# Shaping a helical minibinder against the toxin RelE

The starting design was a 94-residue helical minibinder that rested mainly through its first two helices on the bacterial addiction module toxin RelE.

Target sequence: MFQVVFYETASGNPVVLDFIRSFEAEDRRVIGADLSAVQIGFPIGPPLCDHLQGPLWEVRSSLPSRREVRLIFFQQDHRLVVVHGFVKKVQKTPRKDLDLADRRRREFL

Starting binder: EDKNERYDRFLGLARELFEDPRDVKEYLKLELKKILHIHLGDRADRKDVDEAVDRFVSGVANKYDDAGDPNAVEKSIKIVADGFAKVLNAAAAQ

Computed backbone of the complex, before any changes:
């Protein structure tokens, strides 16, 4: 069974947790439940997860508020390290979100 | 595996995301539904699974609330988490 962990900046800021906490409780419950399902079932494919590029994966959450949230993570040993979250506005994951996630992954390693 | 250690893993996300114990309970309910949908797939009707989870969680909460237990919410959370761990143990055995 994998363990979900959240990226923190060098100064200790839990930027991914802050993103998730910015949602109302009803939305946060869906995001958390999707992460828990990935924690237990990974590797798992669509509709819950999708492989992006290289070591990067995304968790896909359709929220009660009708927003689409993506959480980008990678696997390190028994951990699933969540490095970035964003609200999806287009079908394809934007390059800047992929680049940020990969930079944080390399920083975490 | 230590039973308390398994509870801490499953409660970890809830405690990171929610401060109010009632929000924790609602989260664990949704979490259990999602896990059961994945593991049961088409073998069970999604509405039947949802209703069974709702009845289970509500029955635990009502039992402790009716008894006037000052720790009712915490006990409800532990019982829901124990049911969750049993589901995960059954899935891991397959």
């Amino acid at each position: 069974m994998f363990q979900v962990v959240f990226y923190e900046t060098a100064s200790g800021n839990p930027v991914v947790l802050d993103f998730i906490r910015s949602f109302e409780a009803e939305d946060r419950r869906v995001i958390g439940a999707d992460l828990s399902a990935v924690q237990i079932g990974f590797p798992i494919g669509p509709p819950l997860c999708d492989h992006l590029q290289g070591p990067l994966w995304e968790v896909r959450s359709s929220l009660p508020s009708r927003r689409e949230v993506r959480l980008i993570f990678f696997q390190q040993d028994h951990r699933l390290v969540v490095v970035h979250g964003f609200v999806k506005k287009v079908q394809k994951t934007p390059r800047k979100d992929l680049d940020l996630a990969d930079r944080r992954r390399r920083e975490f390693l | 595996e230590d039973k308390n250690e398994r509870y801490d893993r499953f409660l970890g996300l809830a405690r990171e995301l929610f401060e109010d114990p009632r929000d924790v309970k609602e989260y664990l309910k949704l979490e259990l539904k999602k896990i059961l949908h994945i593991h049961l797939g088409d073998r069970a009707d999604r509405k039947d699974v949802d209703e069974a989870v709702d009845r289970f969680v509500s029955g635990v909460a009502n039992k402790y609330d009716d008894a006037g237990d000052p720790n009712a919410v915490e006990k409800s959370i532990k019982i829901v988490a124990d049911g969750f761990a049993k589901v995960l143990n059954a899935a891991a055995a397959q």

Binder helix 1 ran from the target's M1 across a hydrophobic patch formed by F6, L17, I20 and L35. Helix 2 followed the target helix that carries R29, A33, S36 and I40. All structures and effects on binding described here were computed, and none was measured in an experiment. Each candidate was made from the current lead, initially the starting design, and compared with it.

## Helix 2 along the target helix

The first candidate was Y27F+L88F. Binder Y27 had touched target R29, G32 and A33 and hydrogen-bonded to the G32 backbone, while L88 in helix 4 had met target I40. The pair was predicted to be tolerated, with no real gain, and was not kept. F27 retained the packing without the hydrogen bond, and F88 made no stable contact, suggesting that the hydroxyl and the helix 4 contact were dispensable here.

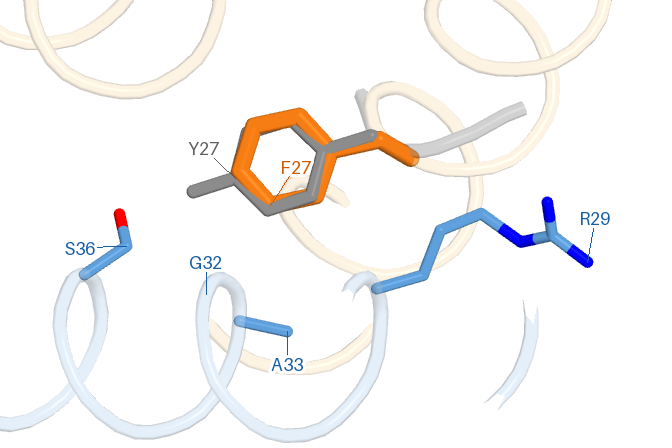
Y27F beside target R29, G32, A33 and S36, with the old side chain gray, the new one orange and target residues blue. Dashes in these pictures mark polar contacts in a single prediction; some don't hold up in repeat predictions, and the text doesn't count them.

L30I+S76A changed a leucine lying against target R29, V30 and A33, plus a helix 4 serine without steady target contact. This was a poorer predicted binder, and it could not be placed reliably. Isoleucine's branching near the backbone may have suited the helix less well, though neither swap was tested alone.

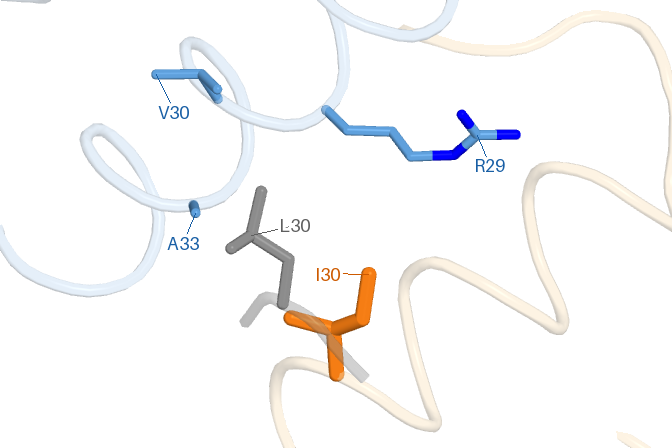
L30I with target R29, V30 and A33.

E31R reversed the charge of a glutamate that had packed against and hydrogen-bonded to target S36. Predicted binding was essentially unchanged, so the current lead stayed. Arginine still touched S36 without the bond, implying that neither that bond nor the negative charge mattered much.

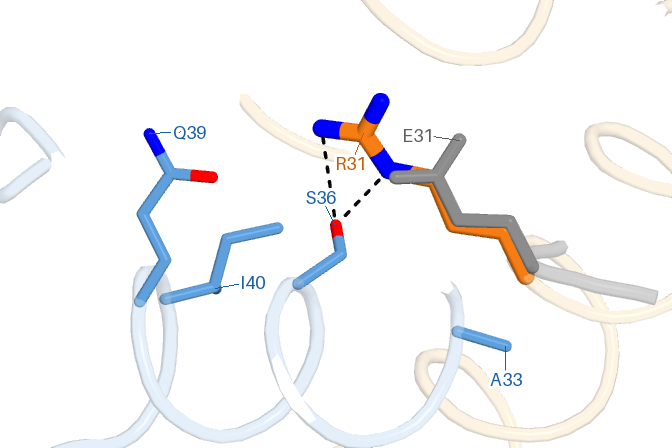
E31R near target A33, S36, Q39 and I40.

In E26M+Y27L, both original residues had leaned on target R29, with the tyrosine also covering G32 and A33. The combination was predicted to be damaging and gave no dependable binding arrangement. Losing the acid near R29, the aromatic ring, or both could have been responsible.

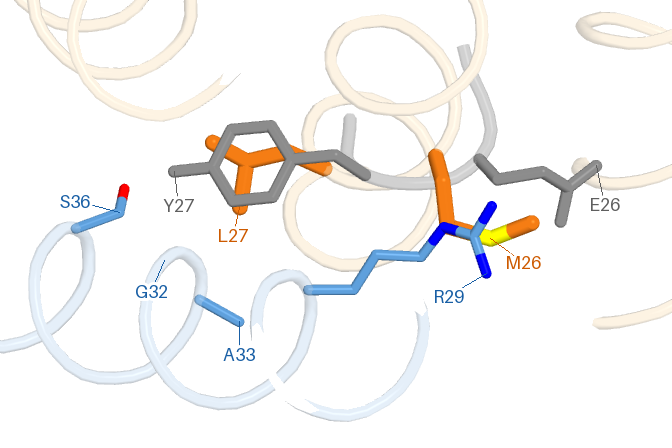
E26M+Y27L beside target R29, G32, A33 and S36.

D23L+I35N replaced an aspartate salt-bridged to target R29 and an isoleucine resting on target A37 and I40. A poorer predicted binder resulted, with uncertain placement. Either removing the charge pair or putting a polar amide on a hydrophobic surface might explain it.

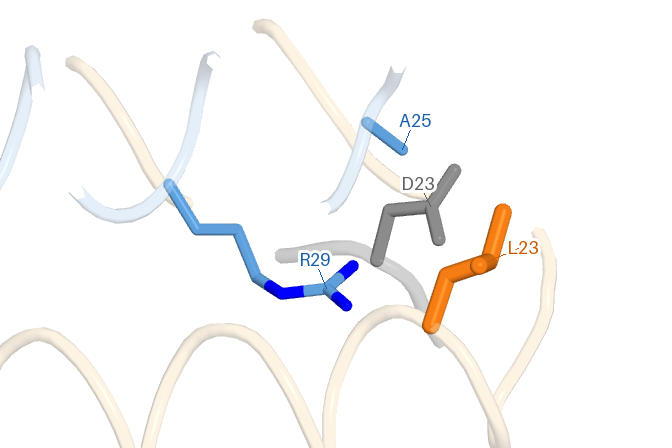
D23L, laid onto the earlier design's pose, with target A25 and R29.

E26Y changed only the binder glutamate that had packed against target R29. It was predicted to be damaging, and its new contacts could not be trusted. A bulky neutral ring was plausibly a worse neighbor for arginine than an acid, which would also fit the earlier methionine variant.

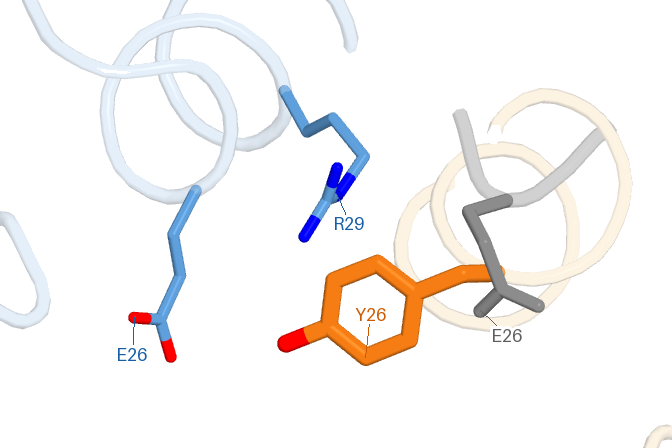
Binder E26Y, overlaid on the earlier pose, near the target's own E26 and R29.

K34L+H39D altered a lysine that had touched target A33, D34 and A37, forming a salt bridge with D34, and a histidine that only grazed target I40. This candidate was a poorer predicted binder, with no well-defined complex. Leucine could not supply the salt bridge, a likely cost, although the added aspartate may have contributed.

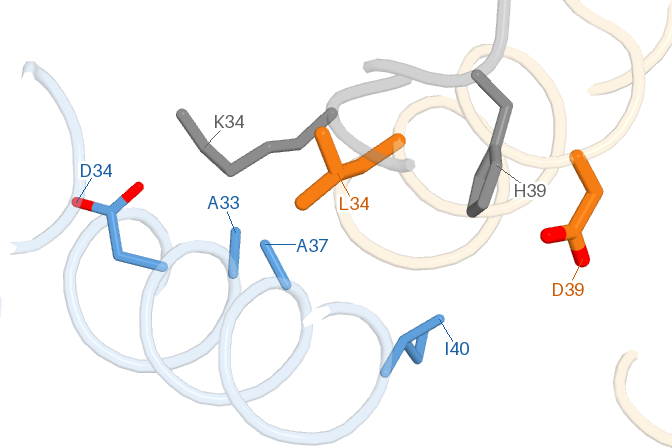
K34L+H39D with target A33, D34, A37 and I40.

## The binder's N-terminus near target M1 and I40

E1F+R6I replaced two charged residues, at the binder's tip and in helix 1, that had made no lasting target contact. The result was a far better predicted binder and became the current lead. F1 settled on target I40 and I6 on target M1. Binder E5 also reached M1 and I35 reached S36, while F18 lost target A25 and L88 lost I40. Covering exposed hydrophobic side chains probably drove the gain, but the credit could not be divided between the swaps.

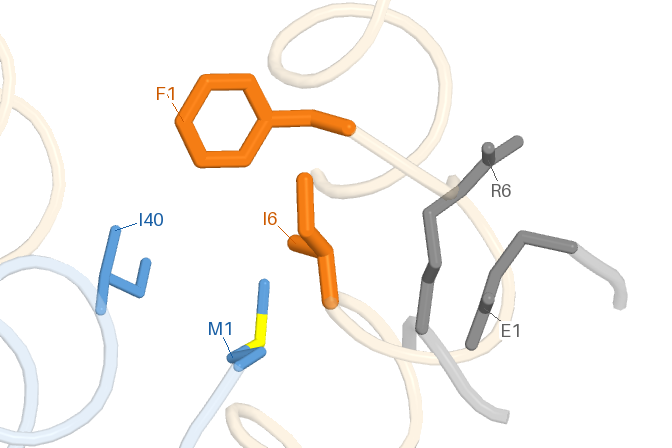
E1F+R6I with target M1 and I40, the old binder laid onto the new pose.

I6K+Y27E put charges where isoleucine had met target M1 and tyrosine had covered target R29, G32 and A33. It was predicted to be severely damaging, and no credible docking emerged. Both sites presumably favored nonpolar packing, though either swap could have dominated.

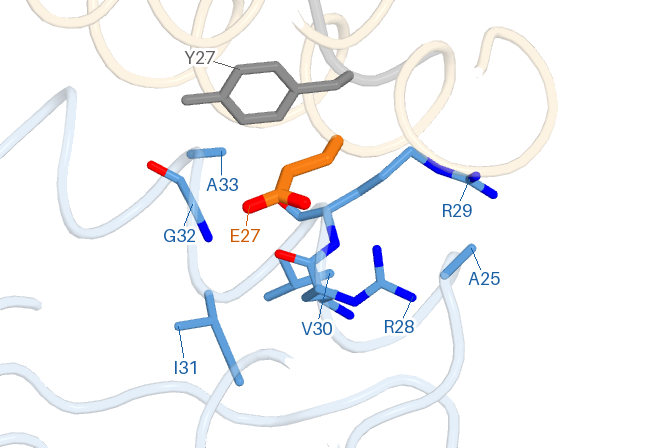
Y27E, superimposed on the earlier pose, with target residues including R28, R29, G32 and A33.

I6F exchanged the same isoleucine on target M1 for an aromatic residue. That made a far poorer predicted binder. The ring touched both M1 and I40, but binder F10 lost target I40 and I35 lost S36, despite added contacts with target A25 and D34. The larger side chain may have displaced its neighbors, so hydrophobicity alone seemed insufficient.

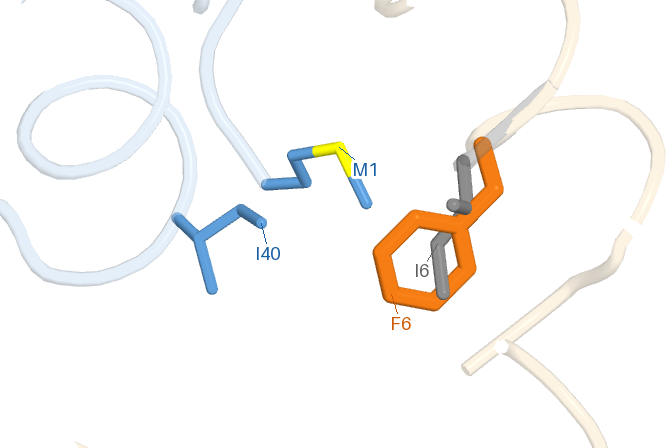
Binder I6F with target M1 and I40.

## The edges of the interface

F18W enlarged the residue in the loop between binder helices 1 and 2, which had lain against target R28 and R29. The predicted damage was large. Tryptophan held no steady contact, binder L17 left target I20, and binder R9 lost a hydrogen bond to the M1 backbone. The double ring apparently did not fit, perhaps shifting helix 1.

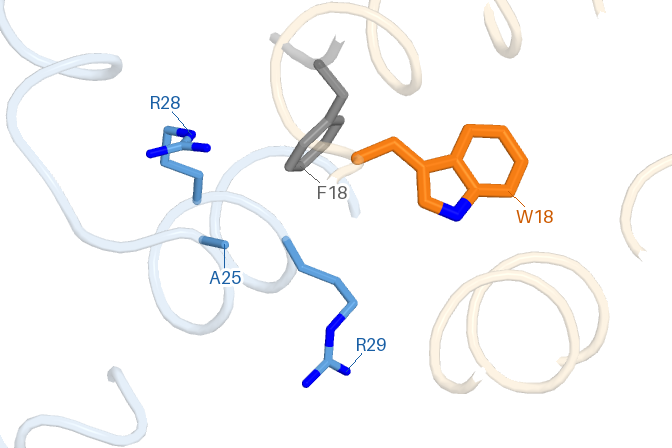
F18W near target A25, R28 and R29.

At the far end of helix 2, I38T changed an isoleucine that packed against target I44 in the current lead. It was a much poorer predicted binder, whose position on the target was unresolved. Threonine is similarly branched but smaller and polar, so this edge probably needed hydrophobic cover.

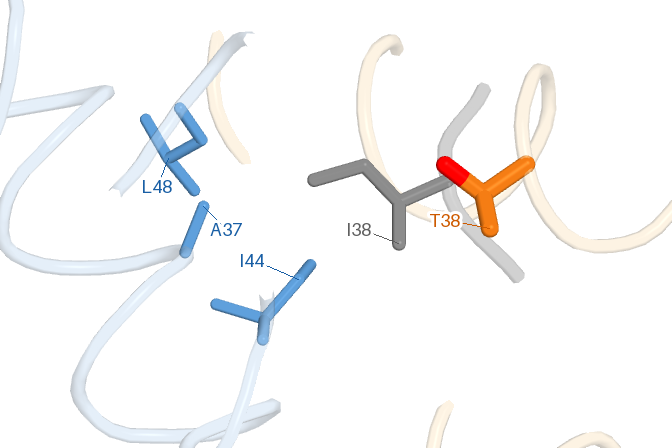
I38T, placed on the earlier pose, with target A37, I44 and L48.

## The center around target G32 and S36

L13G removed a helix 1 side chain nestled among target F6, L35 and S36. The swap was predicted to be highly damaging. Glycine made no stable contact, and binder I6 and R9 both left target M1. R9 instead hydrogen-bonded to target S36 and Q39, and F18 regained A25. An empty pocket and a more flexible helix were the likely costs.

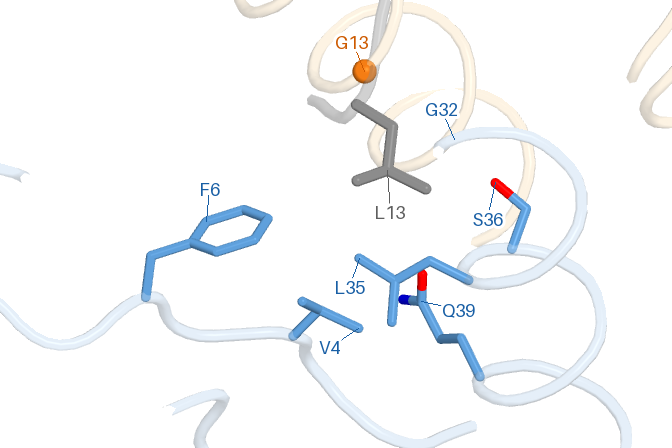
L13G among target V4, F6, G32, L35, S36 and Q39.

E31A trimmed the glutamate that had hydrogen-bonded to target S36. This was predicted to be advantageous, and the candidate became the current lead, retaining E1F+R6I. A31 touched target A33, binder F10 moved from I40 to S36, and Y27 switched its hydrogen bond from the G32 backbone to S36. Binder K34 gained packing on D34, while L30 lost A33. Since the long arginine had made no difference, small size may have been what helped, letting the aromatic neighbors reach S36.

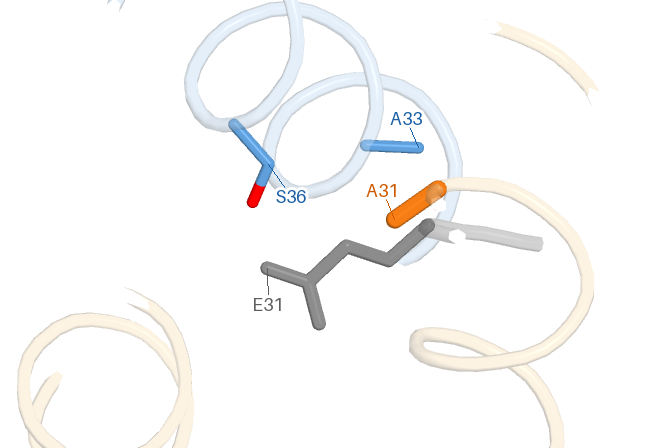
E31A beside target A33 and S36.

F1Y+Y27D changed the phenylalanine on target I40 and the tyrosine that now spanned target R29, G32, A33 and S36. Together they gave a far poorer predicted binder. Y1 kept I40, whereas D27 touched G32 and hydrogen-bonded to the A33 backbone, giving up R29 and S36. Among other shifts, binder R9 lost target F2 and Q39. The missing ring at 27 was the likelier cause, although it was not isolated.

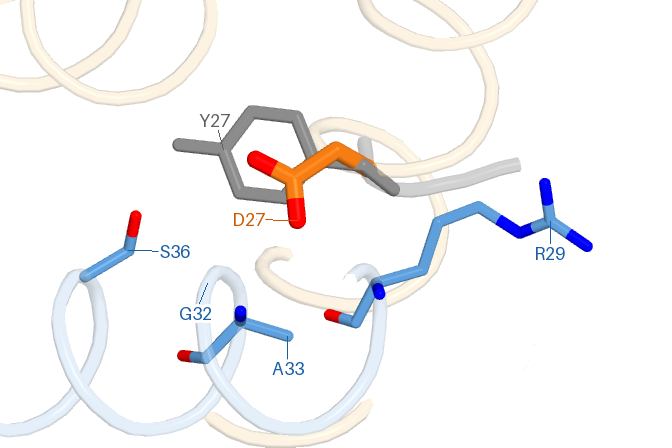
Y27D with target R29, G32, A33 and S36.

Binder L17Y replaced a leucine that had packed against target I20 and made a backbone hydrogen bond with R28. It was predicted to be strongly damaging. Tyrosine reached target F6, L17, I20 and G32, binder F10 gained I40 and L13 gained V4, but the R28 bond disappeared. The broader packing did not explain the result; crowding or a buried hydroxyl might.

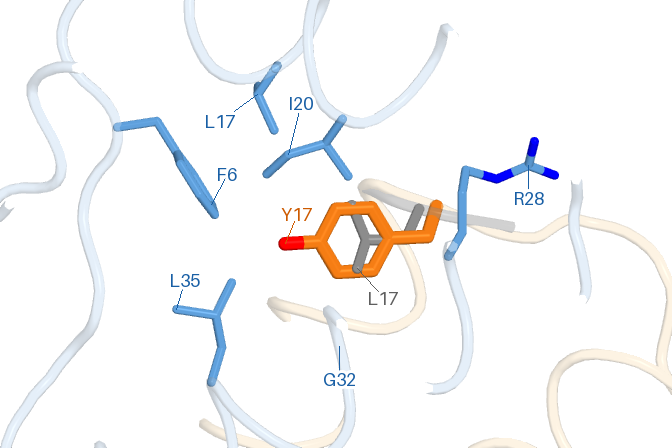
Binder L17Y among target F6, L17, I20, R28, G32 and L35.

## The interface as a whole

The best design carried E1F+R6I+E31A and was a far better predicted binder than the start, with a confidently modelled interface.

Final binder: FDKNEIYDRFLGLARELFEDPRDVKEYLKLALKKILHIHLGDRADRKDVDEAVDRFVSGVANKYDDAGDPNAVEKSIKIVADGFAKVLNAAAAQ

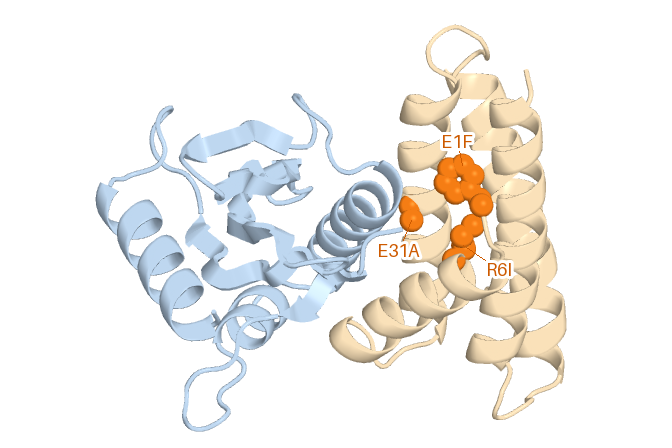
The final complex, with the target pale blue, the binder pale orange and the side chains changed by E1F+R6I+E31A as orange spheres.

The predictions favored closely sized hydrophobic residues on the binder: F1 and I6 together over target I40 and M1, leucines at 13 and 17 on the central patch, F18 against target R28 and R29, and I38 on target I44. Along helix 2 they favored a small residue at 31 and glutamate at 26. Paired swaps also supported, less firmly, an aromatic ring at 27, L30 and I35, and salt bridges from binder D23 and K34 to target R29 and D34.

They disfavored larger aromatics at binder positions 6, 17 and 18, glycine at 13, and polar or charged replacements at the hydrophobic contacts.